# Fitting a minibinder to UPF0213 protein lmo0166

The surface this binder covers on UPF0213 protein lmo0166 is a stretch of β-strands flanked by helices and loops, mixing hydrophobic side chains with charged ones. The binder is a helical miniprotein of 94 residues. Every structure and binding outcome here comes from computation rather than experiment.

Target sequence: MAKASEHFFYVLKCSDNSYYGGYTTDVLRREAEHNAGIRCKYTKTRRPVKVIHFEKFETRSEATKAEAAFKKLSRKNKDAYLIQREEESE

Starting binder: QSPEERRFVARAEGILRELQRRGRLRALLRAFRRAARATGNDYFRAMGILVRMAAEGQGSPRQAAEILLAAWRKLSPELRRLAVRILEDELRAQ

Each design is made from, and compared with, the baseline, meaning the best design so far. Target residues are marked as such, and all others belong to the binder.

## Helix 3, the adjoining loop and the target's strands

Would mutating Arg45 to His, in helix 3, hurt how this binder sticks to the target? No, the prediction is for no real effect. Arginine rests against target Ile52 and forms a salt bridge with target Glu86. Histidine loses the bridge but stays against target Ile52 and hydrogen bonds to its backbone, which may be an even trade. The starting design remains the baseline.

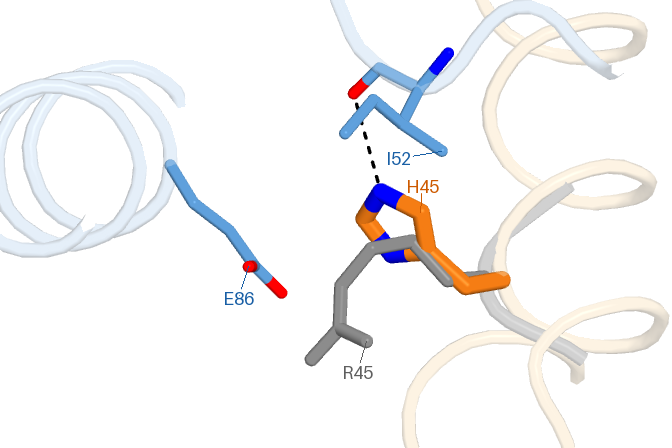
Arg45 to His beside target Ile52 and Glu86, with the old side chain gray, the new one orange and target residues blue. Throughout, dashed lines are the polar contacts of just the one model drawn; the text counts only contacts that most of the models share.

What does Gln58 to Val, in the loop after helix 3, do to affinity? It raises predicted affinity. Both side chains lie against target Phe8, but a nonpolar valine plausibly suits the aromatic ring better than a flexible, polar glutamine. Val58 joins the baseline.

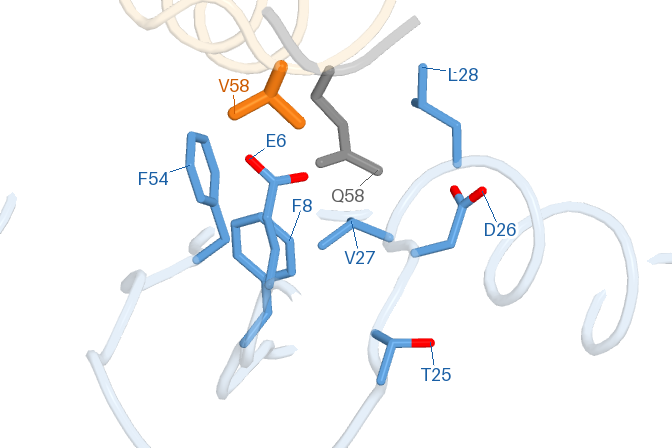
Gln58 to Val, with target residues including Phe8, Val27, Leu28 and Phe54.

In which direction does Tyr43 to Glu, in helix 3, shift affinity? Downward, according to the prediction. Tyrosine's packing against target Lys50 gives way to a salt bridge, and Ile49 loses contact with target Val51. An ion pair that competes with water may be worth less than a ring laid along the lysine. Tyr43 stays.

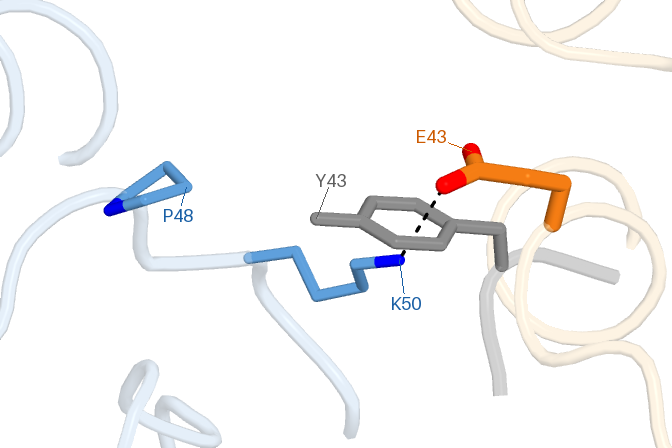
Tyr43 to Glu beside target Pro48 and Lys50.

Would Ile49 to Thr, in helix 3, weaken binding? No, it is actually predicted to help. Threonine keeps isoleucine's contacts with target Val51, Ile52 and Phe54 and adds a hydrogen bond to the backbone of target Ile52. Elsewhere, Arg45 and Met53 gain packing, while Arg33 loses its salt bridge to target Glu86. The likely benefit is a hydroxyl that satisfies the strand's backbone without sacrificing packing. Thr49 is carried forward.

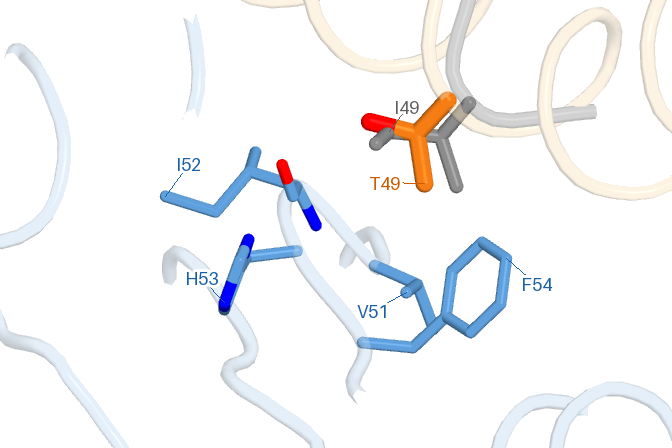
Ile49 to Thr beside target Val51, Ile52, His53 and Phe54.

## Where helices 2, 3 and 4 meet the target

What do Arg26 to His, in helix 2, and Ala46 to Leu, in helix 3, together do to affinity? They reduce it sharply in the prediction. Position 26 still hydrogen bonds to the backbone of target Ser89, and position 46 still meets target Lys50. However, Tyr43, Arg45 and Met53 lose their packing against target Lys50, Ile52 and Val27, respectively. The larger leucine could be wedging helix 3 away, though this design alone cannot separate the mutations. Neither is kept.

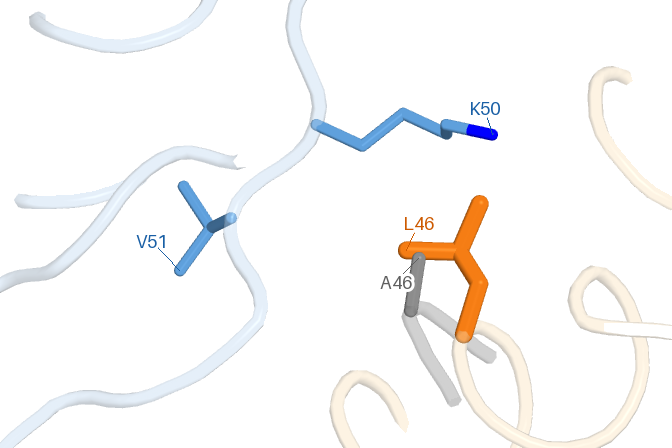
Ala46 to Leu beside target Lys50 and Val51.

Which way does Arg45 to Ala move affinity? Neither way; predicted affinity is about unchanged. Alanine gives up arginine's packing against target Ile52 and Glu86, along with the salt bridge, while Asp42 gains packing against target Lys13 and Lys50. Arginine's contacts appear dispensable or readily offset. The baseline keeps Arg45.

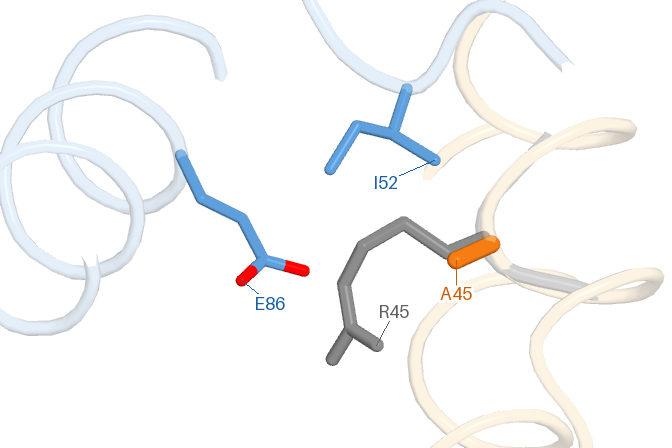
Arg45 to Ala beside target Ile52 and Glu86.

Would Arg52 to Pro, in helix 3, with Lys74 to Arg, in helix 4, hurt binding? Yes, the pair is predicted to hurt badly. In the baseline, Arg52 lies against target Phe54 and hydrogen bonds to its backbone, while Lys74 meets target Pro48. The variant cannot be placed reliably, so its contacts are unknown. Proline lacks the amide hydrogen a helix needs and is the natural suspect, but its effect is not isolated. Both mutations are dropped.

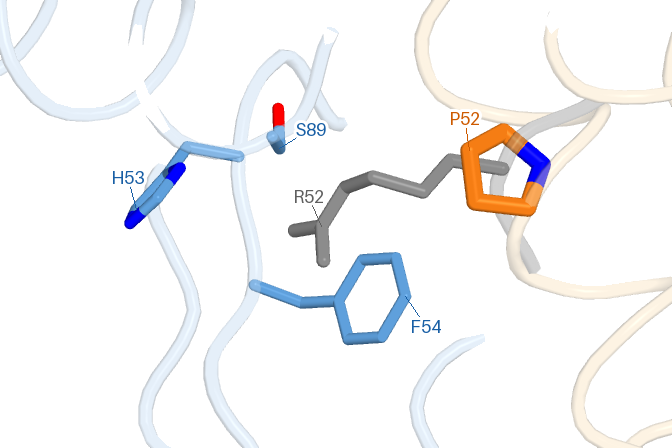
Arg52 to Pro, laid onto the earlier design's pose, with target His53, Phe54 and Ser89.

What happens to affinity with Arg30 to Glu, in helix 2, plus Arg45 to Pro? Predicted affinity falls steeply, and no trustworthy binding arrangement emerges. Arg30 normally rests on target Glu90, which a glutamate might repel. Position 45 tolerates histidine and alanine, so any harm there probably comes from proline distorting the helix. Either mutation could be responsible, and the baseline stands.

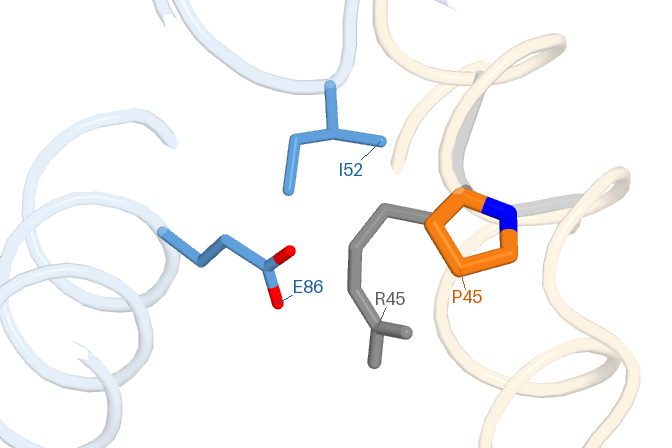
Arg45 to Pro, laid onto the earlier design's pose, with target Ile52 and Glu86.

In which direction do Tyr43 to Leu and Glu56 to Phe, both in helix 3, shift affinity? Far downward, by prediction. The first removes the ring that lies against target Lys50, and the second adds bulk where glutamate only grazes target Phe54. The modelled complex is too uncertain for contacts to explain the loss or divide the blame. Neither mutation is adopted.

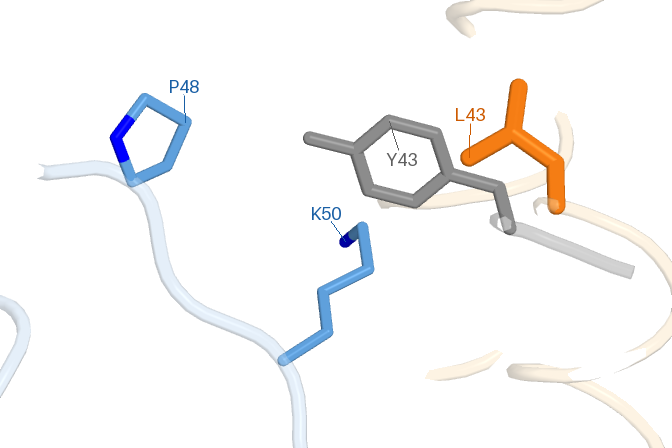
Tyr43 to Leu with target Pro48 and Lys50.

Would Arg26 to His on its own loosen the binder's hold? No, little effect is predicted. Here histidine loses the hydrogen bond to the backbone of target Ser89 and merely brushes that residue and target Glu90. This tolerance points to Leu46 as the main problem in the earlier pairing, alone or in combination with His26. Arg26 remains.

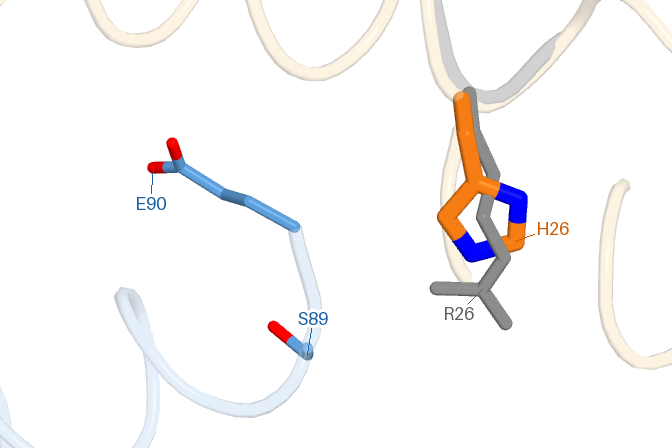
Arg26 to His beside target Ser89 and Glu90.

## Helix 3 around target Leu28 and Val51

What does Leu50 to Met, in helix 3, do to affinity? It leaves predicted affinity about where it was. Methionine packs against target Leu28, which leucine hardly reaches, but Ile67 loses its own packing there. One hydrophobic contact seems to replace another, and Leu50 stays.

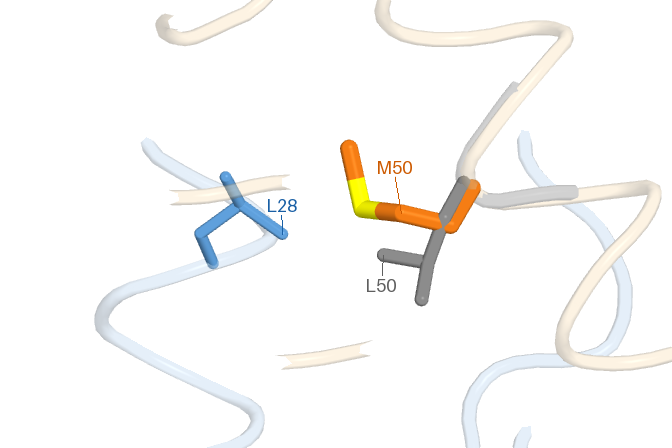
Leu50 to Met beside target Leu28.

Which way does affinity go with Asp42 to Glu and Met53 to Ile, both in helix 3? Strongly downward in the prediction. In the baseline, Asp42 forms a salt bridge with target Lys13, and Met53 nestles among target Val27, Leu28, Val51 and Phe54. The variant has no dependable placement. Branched isoleucine may fit that cluster poorly, or the longer acid may misalign the bridge, but the two cannot be distinguished. Neither is retained.

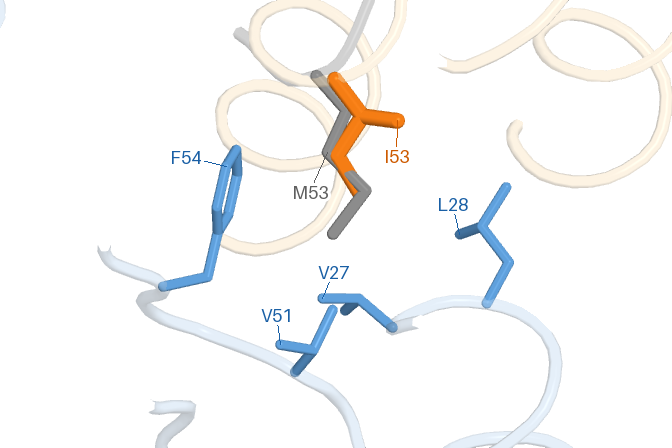
Met53 to Ile with target Val27, Leu28, Val51 and Phe54.

Would Ala46 to Ser hurt binding? No, it is expected to help. Serine preserves the contact with target Lys50 and adds a hydrogen bond to the backbone of target Val51. Nearby, Asp42 gains packing, while Arg45 stops packing against target Glu86 and approaches the like charge of target Lys13. Considered alongside leucine, serine suggests a tight space with room for a hydroxyl but little more. Ser46 enters the baseline.

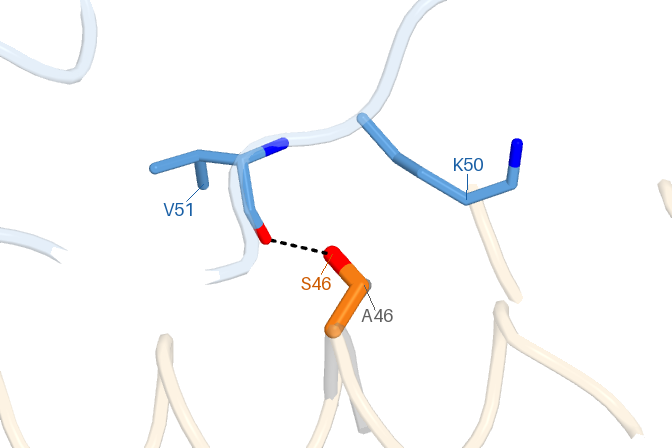
Ala46 to Ser beside target Lys50 and Val51.

How does Leu50 to Val affect affinity? It lowers predicted affinity. Leucine lightly touches target Leu28 and Val51, whereas valine skims only the latter, and Val58 loses a contact with target Phe54. Since methionine is tolerated, valine may be too short, or its branching near the backbone may suit the helix less well. Leu50 is kept.

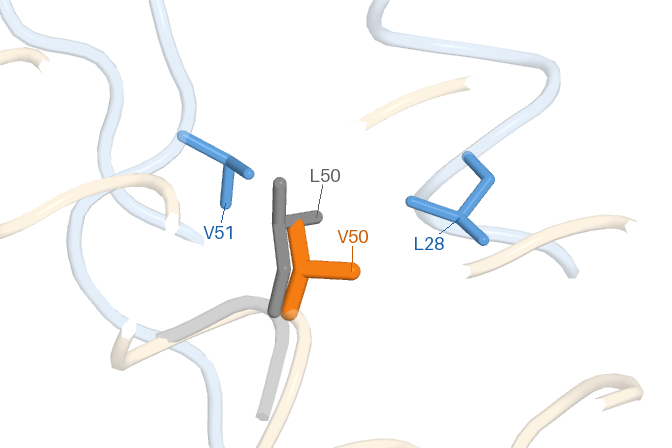
Leu50 to Val beside target Leu28 and Val51.

## The margins of the interface

In which direction does Arg26 to Thr shift affinity? Downward, the prediction says. Threonine loses the hydrogen bond to target Ser89 and makes no lasting contact, while Glu56 takes over from Val58 against target Phe54. Histidine also loses that bond with little consequence, so threonine's shorter reach or weaker helix preference may matter more. The baseline is unchanged.

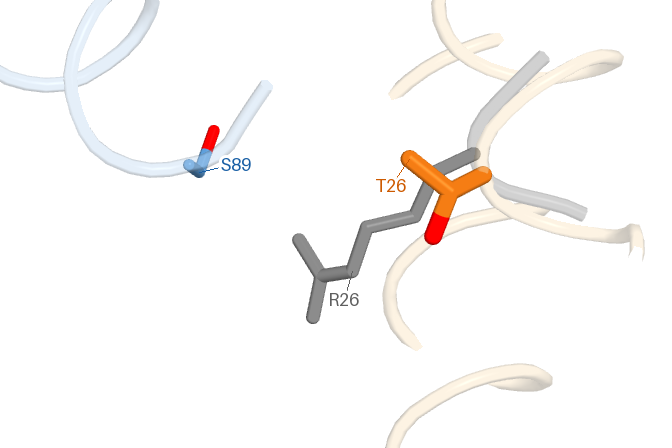
Arg26 to Thr near target Ser89.

Would Ala54 to Leu, in helix 3, impair binding? Yes, it is predicted to. Neither residue makes steady contact with the target, yet Ser46 loses its hydrogen bond to target Val51 and Val58 leaves target Phe54. The extra bulk probably acts indirectly, changing how helix 3 sits. Ala54 stays.

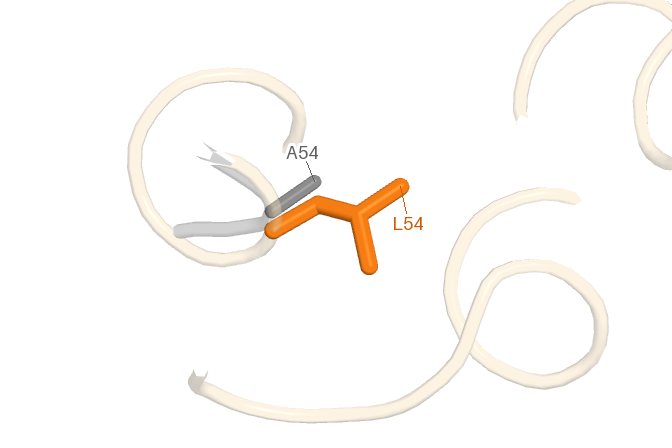
Ala54 to Leu, with no target residue close enough to be drawn.

What do Ile67 to Ala and Lys74 to Tyr, both in helix 4, do to affinity? Together they raise predicted affinity. Alanine packs against target Leu28, where isoleucine only grazes target Leu28 and Glu31. Tyrosine keeps lysine's contact with target Pro48, and Asp42 loses its packing against target Lys50. A smaller residue may let the helix settle closer, and aromatic rings often pair well with proline, but neither mutation can be credited alone. Both are carried forward.

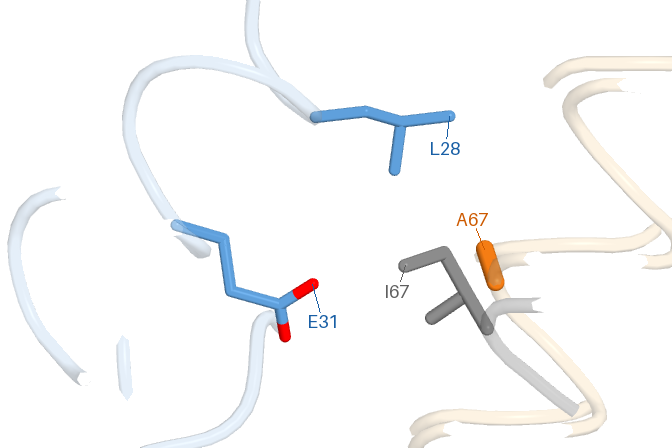
Ile67 to Ala beside target Leu28 and Glu31.

## The whole interface

The best design combines Ala46 to Ser, Ile49 to Thr, Gln58 to Val, Ile67 to Ala and Lys74 to Tyr. It is predicted to bind far better than the start, and its interface is modelled with confidence.

Final binder: QSPEERRFVARAEGILRELQRRGRLRALLRAFRRAARATGNDYFRSMGTLVRMAAEGVGSPRQAAEALLAAWRYLSPELRRLAVRILEDELRAQ

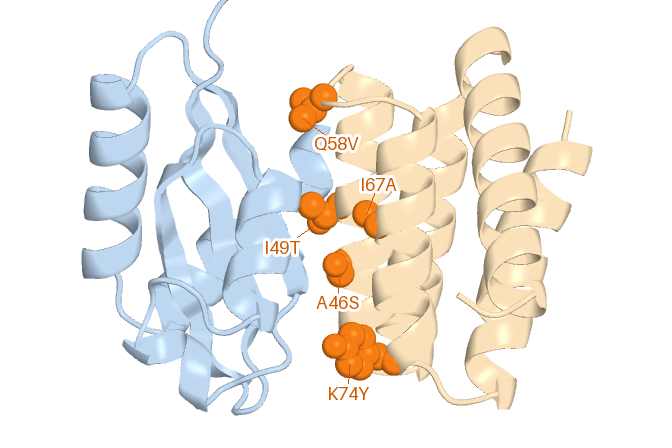
The final complex, with the target pale blue, the binder pale orange and side chains that differ from the start as orange spheres.

The predictions favor a helix 3 that hydrogen bonds to the target's strand backbone. Small hydroxyl side chains at positions 46 and 49 reach target Val51 and Ile52, and Arg52 continues the row at target Phe54. Alongside, they favor nonpolar packing: Met53 in the target's hydrophobic cluster, Val58 on target Phe8 and Phe54, and the ring of Tyr43 on target Lys50. In helix 4, a small residue at 67 and an aromatic one at 74 are favored as a pair.

Charged residues complete the modelled interface, with Asp42 facing target Lys13 and the helix 2 arginines facing target Glu86, Ser89 and Glu90. Not every salt bridge pays, since position 45 does about as well without one. The predictions argue against glutamate at 43, threonine at 26, valine at 50, and bulk at 54 and probably 46. Prolines in helix 3 also look best avoided, although that evidence comes only from paired mutations.